Interface edits in a nanobody designed against a barstar domain protein

The target is a barstar (barnase inhibitor) domain-containing protein from Bacillales.

Target sequence: MIIAILDEHNTAAYYDVIEEVGHNLQALQYEFDRFLSSLEGNHPFRSYTEIVESNGEVIFADYVNTYGPDQLIAWINVEKYNARVAVRIKNTDALKPEAKIYI

Starting nanobody, numbered sequentially along the chain: QLQLVESGGGLVQAGGSMRLSCAASGFSINNFVGWHRQAPGKQRELVAKIINTRTEYDDSVKGRFTISRDNTKNTVYLQMNSLKVEDTAVYYCAAIVIRGADYDEYWGQGTQVTVSS

Computed backbone of the complex, before any changes:
Amino acid sequence: MIIAILDEHNTAAYYDVIEEVGHNLQALQYEFDRFLSSLEGNHPFRSYTEIVESNGEVIFADYVNTYGPDQLIAWINVEKYNARVAVRIKNTDALKPEAKIYI
Amino acid sequence: QLQLVESGGGLVQAGGSMRLSCAASGFSINNFVGWHRQAPGKQRELVAKIINTRTEYDDSVKGRFTISRDNTKNTVYLQMNSLKVEDTAVYYCAAIVIRGADYDEYWGQGTQVTVSS
Repeated sequence: MIIAILDEHNTAAYYDVIEEVGHNLQALQYEFDRFLSSLEGNHPFRSYTEIVESNGEVIFADYVNTYGPDQLIAWINVEKYNARVAVRIKNTDALKPEAKIYI
Repeated sequence: QLQLVESGGGLVQAGGSMRLSCAASGFSINNFVGWHRQAPGKQRELVAKIINTRTEYDDSVKGRFTISRDNTKNTVYLQMNSLKVEDTAVYYCAAIVIRGADYDEYWGQGTQVTVSS
């Protein structure tokens, strides 16, 4: 089952997923949003980020959540299914996704 | 070289306690780590895992086993209390490394735990 996940810039990422995932995308996205809100410290879905002022002073240095299509799909594979039930598709010209979500 | 090394196994009497350690080298253990076990003639089964700040346990070990992590030592632990003969198995540490939408699994070589009555 082919799905599309669009980001805030209208960039689409395409995935081939099992039908259970494709038919439950919105519920899975809701669960993932809750999972992200529970994250602390060093994590694969967080990036260490520094904000430096023009005088060279670091005013922020901590982990922040990185929220994107790949992170949702990795979470589905690892946390929900412990299996590769979703894979990213390259070369998606003229594909017709059967479902889509905005992330 | 990417490696997980278990230690701390051995022989213990039923009702006893034991702590297993799993040290990682070549990558960071951060939020997708767990312990599995395999008894002779059985399939490998999950015992305990850490997912972010949550821990999950197999029902057979709840209240007896505690998984923990020390990120400064890049090490994960399994504290095993009130051990039973049925806990006898080879114990494996496992870690997940996220790669975009995909992941890799890493496994240790295992450490034997033998619980005698």

All structures and binding effects described here come from computational predictions of the complex, not from measurement.

(1) Should p.Ile51Arg/p.Ala101Tyr/p.Tyr103Gln be made, recognition of the target is predicted to deteriorate. In the starting design, CDR2 Ile51 rests against target Phe35 and Glu79. In CDR3, Ala101 meets target Asp70 and Ile73, while Tyr103 lies against target Asn77, Val78 and Arg84. The candidate has no reliable pose, so the added charge, added bulk and lost ring cannot be weighed separately. The starting sequence remains the working design.

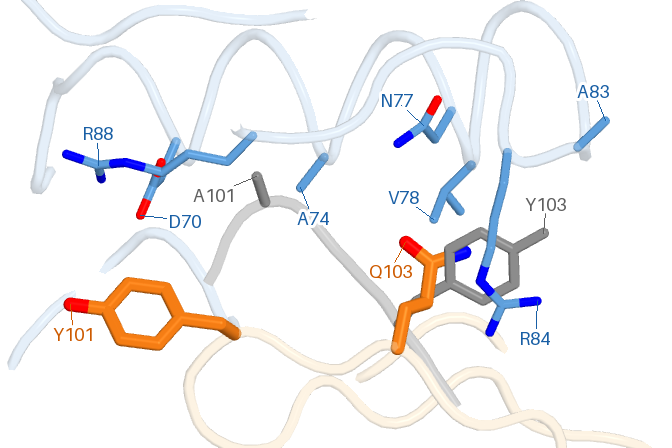
Edits p.Ala101Tyr/p.Tyr103Gln overlaid on the earlier pose, with old side chains gray, new ones orange and target residues, including Asp70, Asn77 and Arg84, blue. Dashes in these pictures mark polar contacts in a single prediction; a bond that most other predictions lack is treated as absent in the text.

(2) The computed verdict on p.Asn30Val is a probable loss in affinity. CDR1 Asn30 sits against Asn42 in a target loop. Valine replaces its polar amide with a branched hydrocarbon, which may suit that neighbour less well, although the candidate cannot be placed with confidence. The edit is dropped.

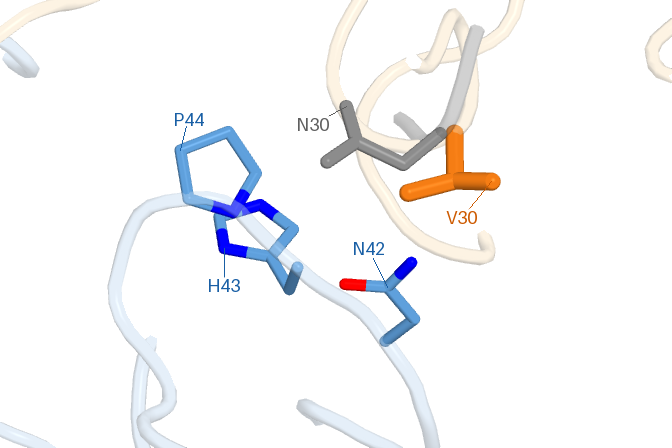
Edit p.Asn30Val overlaid on the earlier pose, beside target Asn42, His43 and Pro44.

(3) The expected effect of p.Phe32Ile/p.Thr53Ser/p.Tyr103Leu on affinity is detrimental. CDR1 Phe32 contacts target His43, Pro44 and Val78, whereas CDR2 Thr53 only grazes target Glu40. Removing two aromatic rings could reduce the buried surface, but the new arrangement is uncertain and no edit is isolated. The working design stands.

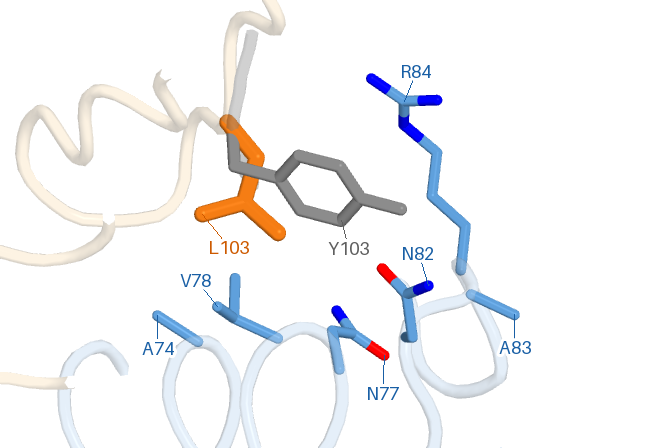
Edit p.Tyr103Leu overlaid on the earlier pose, near target Asn77, Val78 and Arg84.

(4) What p.Asn31Thr/p.Asn52Leu/p.Gly100Tyr does, in essence, is reduce predicted binding. CDR2 Asn52 touches target Leu39 and hydrogen-bonds to the backbone of target Glu40, a bond that a leucine side chain cannot make. CDR1 Asn31 brushes target Pro44, and CDR3 Gly100 skims target Asp70 and Ala74, where a ring might not fit. Without a dependable pose these explanations stay tentative, and the candidate is set aside.

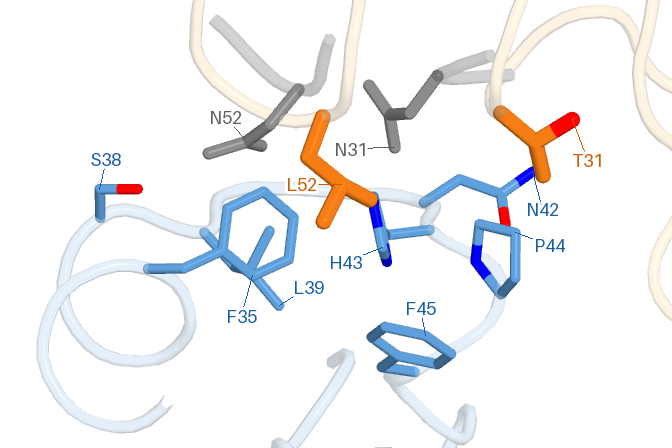
Edits p.Asn31Thr/p.Asn52Leu overlaid on the earlier pose, near target Phe35, Leu39 and Pro44.

(5) According to the model, p.Phe32Val/p.Ile98Gln/p.Tyr103Val likely diminishes binding. CDR3 Ile98 occupies a nonpolar patch formed by target Pro44, Phe45 and Ala74. Glutamine would bring a polar amide there, while both valines shorten aromatic side chains. Weaker hydrophobic packing is plausible, but no trustworthy complex emerges to show it. None of the edits is kept.

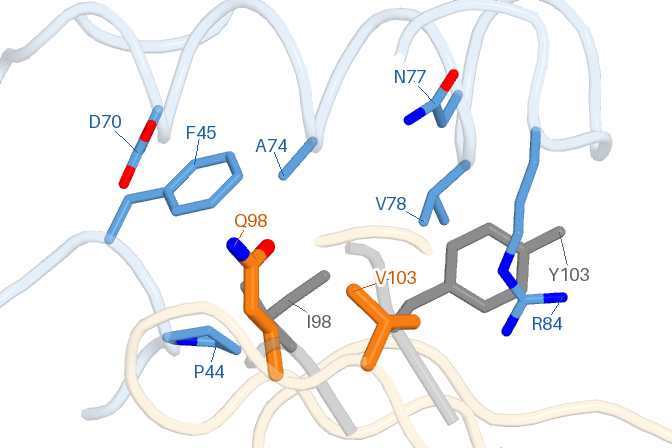
Edits p.Ile98Gln/p.Tyr103Val overlaid on the earlier pose, near target Pro44, Phe45, Ala74 and Arg84.

(6) Should p.Phe32Ile/p.Ile51Val/p.Arg54Asn be made, recognition is expected to improve. Binder Ile32 retains only target Val78 among its former partners, and binder Val51 scarcely reaches target Glu79. CDR2 position 54 has no stable contact before or after. The pose shifts, and binder Asn31 settles against target Pro44. Smaller side chains may permit better seating, though the contacts alone do not explain the gain. This candidate becomes the working design.

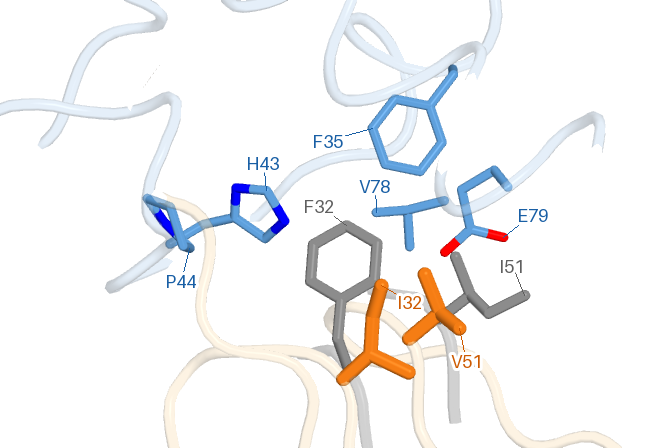
Edits p.Phe32Ile/p.Ile51Val with target Phe35, His43, Pro44, Val78 and Glu79.

(7) The prediction for p.Val51Ile/p.Ile96Val/p.Gly100Met reads as a probable large loss in affinity. The edits restore bulk near target Glu79, shorten CDR3 Ile96 where it meets target Val78, and replace the glycine beside target Asp70 and Ala74 with a long side chain. Any of these could disturb the fit, and the resulting pose is unresolved. The working design is unchanged.

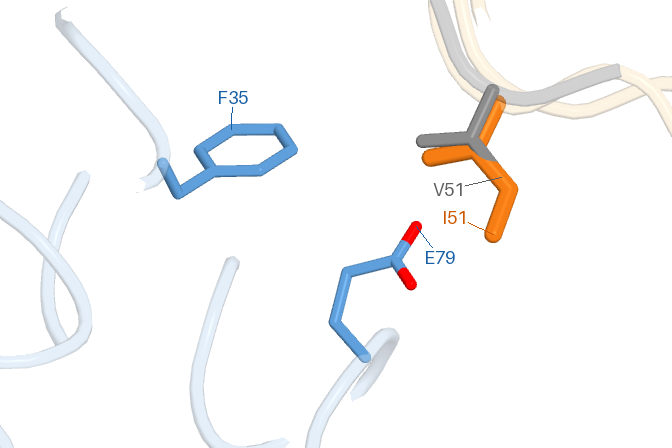
Edit p.Val51Ile overlaid on the earlier pose, near target Phe35 and Glu79.

(8) The modelled effect of p.Asn31Tyr/p.Ile32Gln/p.Asn52Ile on affinity is strongly detrimental. Beforehand, these binder residues contact target Pro44, Val78 and Leu39, respectively. Glutamine may be a poor partner for nonpolar target Val78, but the candidate's placement is too doubtful to single out a cause. It is discarded.

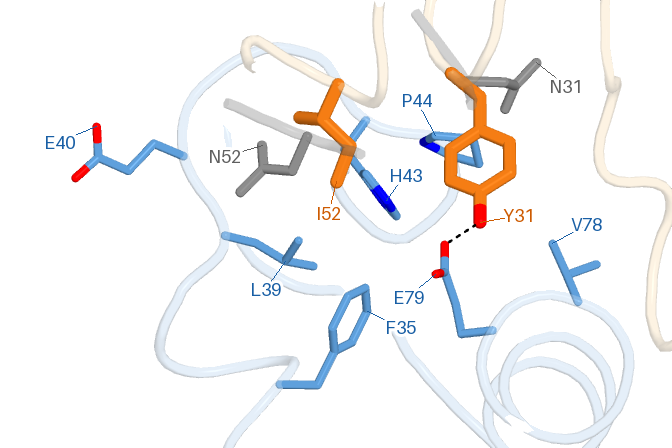
Edits p.Asn31Tyr/p.Asn52Ile with target residues including Leu39, His43, Pro44 and Val78.

(9) What p.Asn30Ser does is sharply reduce predicted binding. In the working design, binder Asn30 hydrogen-bonds to target Asn42 and also leans on target Pro44. Serine is polar but shorter, so polarity alone appears insufficient here. No convincing pose shows what serine does instead, and asparagine is retained.

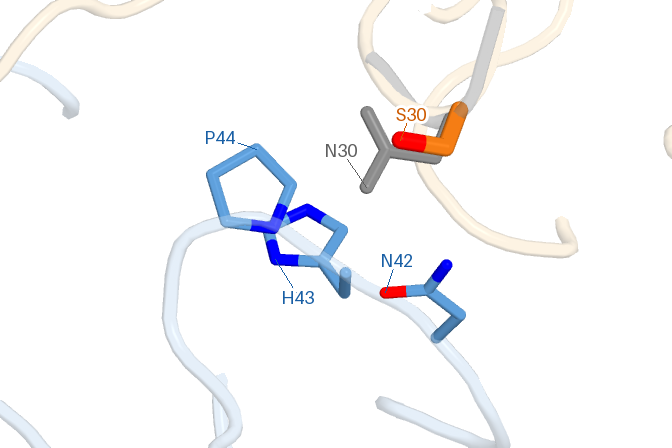
Edit p.Asn30Ser overlaid on the earlier pose, beside target Asn42, His43 and Pro44.

(10) From what the model indicates, p.Asn31Phe likely enhances binding. Where asparagine reaches only target Pro44, phenylalanine spans His43 and Pro44 in the target loop and Val78 and Glu79 in the target helix. Binder Ile32 loosens its hold on target Val78, but the ring's broad nonpolar face presumably more than compensates. The edit joins the working design.

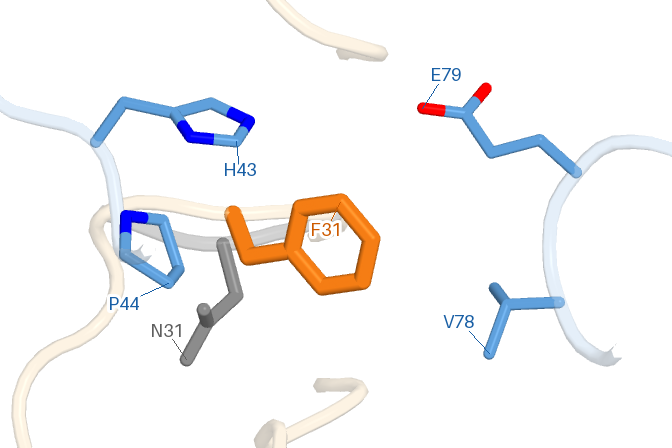
Edit p.Asn31Phe with target His43, Pro44, Val78 and Glu79.

(11) Should p.Asn52Ser/p.Gly100Asp/p.Tyr103Ser be made, recognition is predicted to deteriorate markedly. Binder Asn52 by now touches target Phe35 and hydrogen-bonds to target His43. Besides shortening it, the edits put a negative charge near target Asp70 and remove the ring lying on target Asn77, Val78 and Arg84. Repulsion and lost packing are both possible, though no firm pose distinguishes them. The candidate is not adopted.

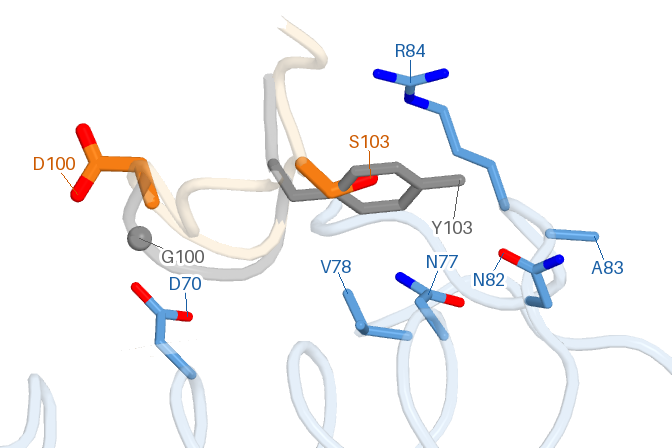
Edits p.Gly100Asp/p.Tyr103Ser overlaid on the earlier pose, near target Asp70, Asn77 and Arg84.

(12) The computed reading of p.Asn30Pro is a probable loss in affinity. Binder Asn30 hydrogen-bonds to target Asn42 and contacts target His43 and Pro44, whereas proline holds no lasting contact. Binder Phe31 also loses target Glu79, and binder Ile98 loses target Pro44. New packing of binder Val51 on target Glu79 and binder Asn52 on target His43 apparently fails to compensate. The working design stays as it is.

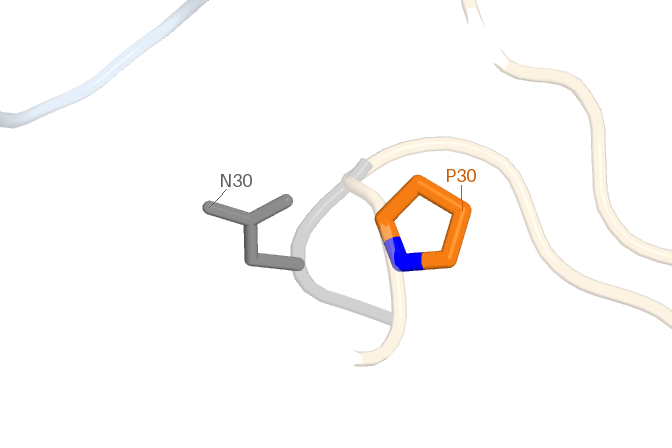
Edit p.Asn30Pro, with the old binder overlaid on the new pose and no target residue close enough to draw.

(13) The expected effect of p.Ile32His/p.Ile96Val/p.Asp102Glu on affinity is severely detrimental. Binder Ile96 rests on target Val78, which binder Ile32 only brushes, and CDR3 Asp102 forms a salt bridge with target Arg84. Glutamate keeps the charge but may misalign that pair through its extra length, while the other edits may weaken nonpolar packing. The new geometry is uncertain, and the edits are rejected.

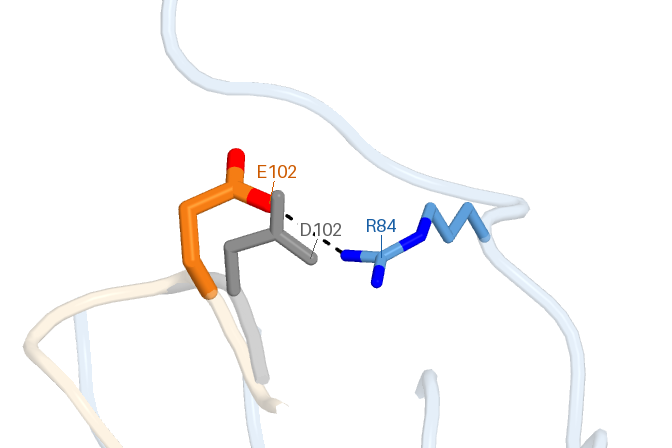
Edit p.Asp102Glu with target Arg84.

(14) What p.Asn30Val does in the current working design is greatly reduce modelled binding. Valine keeps none of asparagine's contacts with target Asn42, His43 and Pro44, and binder Phe31 parts from target Val78 and Glu79. A new salt bridge between binder Lys49 and target Glu79 does not rescue the candidate. Since valine, serine and proline all fare worse, asparagine's shape and amide may help seat CDR1, and it is kept.

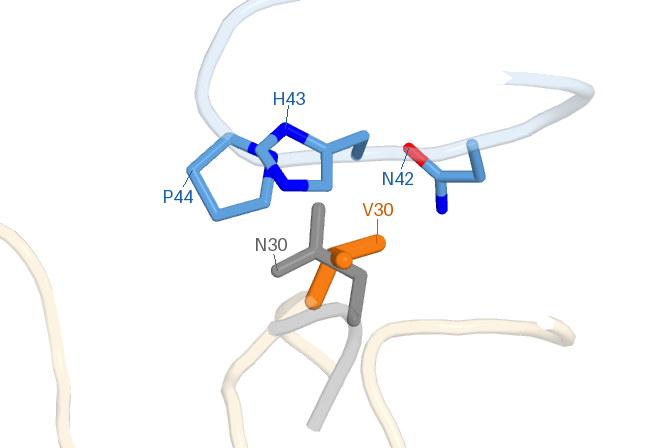
Edit p.Asn30Val with target Asn42, His43 and Pro44.

(15) According to the model, p.Ala101Tyr likely diminishes binding by a wide margin. Binder Ala101 fits against Asp70 and Ile73 of the target helix, and its backbone hydrogen-bonds to target Asn77. Tyrosine may be too large for so close an approach, although no secure pose confirms a clash. Alanine stays.

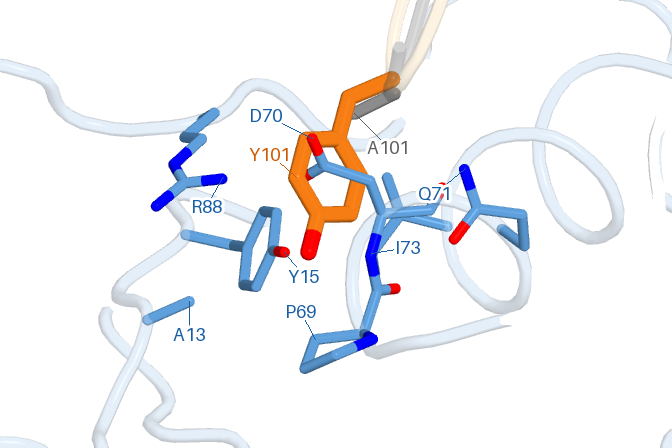
Edit p.Ala101Tyr overlaid on the earlier pose, near target Tyr15, Asp70, Ile73 and Arg88.

(16) Should p.Ile29Asp/p.Asn52Gly/p.Val97Ile be made, recognition is predicted to improve. CDR1 position 29, previously without a stable partner, now grazes target Asn42. So does binder Gly52, which gives up asparagine's contacts with target Phe35 and His43. CDR3 position 97 makes no lasting contact in either form. Elsewhere, binder Lys49 gains a salt bridge with target Glu79 and binder Val51 meets target His43 and Pro44, while binder Asn30 releases target Asn42 and His43. Glycine may let CDR2 settle differently, but no single edit can be credited. All three are carried forward.

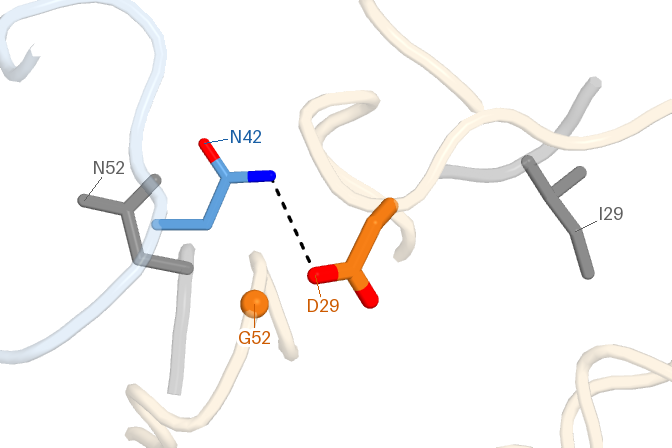
Edits p.Ile29Asp/p.Asn52Gly near target Asn42, with the old binder overlaid on the new pose.

The best design overall is candidate 16, which carries p.Ile29Asp/p.Asn31Phe/p.Phe32Ile/p.Ile51Val/p.Asn52Gly/p.Arg54Asn/p.Val97Ile. Its interface is confidently modelled, and its predicted binding is far better than that of the starting design.

Final sequence: QLQLVESGGGLVQAGGSMRLSCAASGFSDNFIVGWHRQAPGKQRELVAKIVGTNTEYDDSVKGRFTISRDNTKNTVYLQMNSLKVEDTAVYYCAAIIIRGADYDEYWGQGTQVTVSS

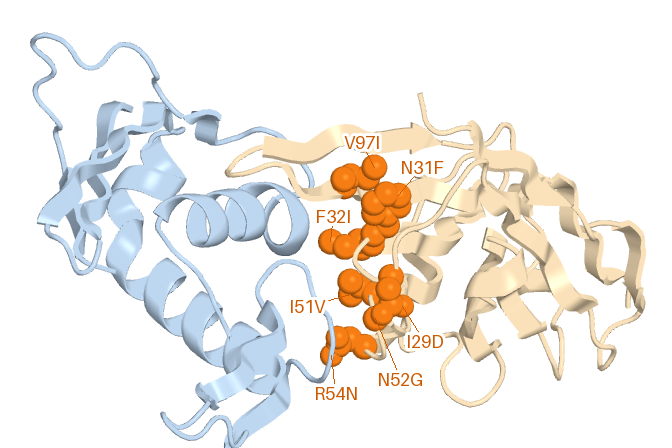
The final complex, with the target pale blue, the binder pale orange and side chains that differ from the start as orange spheres.

The predictions favour a CDR3 that preserves its contacts with the target helix and target Arg84. This means nonpolar Ile96 and Ile98 on target Val78, a small Ala101 against the helix, and acidic Asp102 and aromatic Tyr103 at target Arg84. Bulk at binder position 101 is disfavoured on its own, whereas replacements at 96, 98, 100, 102 and 103 are tested, and fare worse, only alongside other edits.

In CDR1, the predictions favour Asn30 over valine, serine or proline, even though it finally contacts only target Pro44. Aromatic Phe31 helps when introduced, but is not among the binder's steady final contacts. In CDR2, the favoured combination has compact Val51 against target His43 and Pro44, glycine at 52, positive Lys49 paired with target Glu79, and polar Asn54 hydrogen-bonded to the backbone of target Glu40. Binder Glu56 remains close to the like-charged target Glu79, a possible liability that no candidate tests.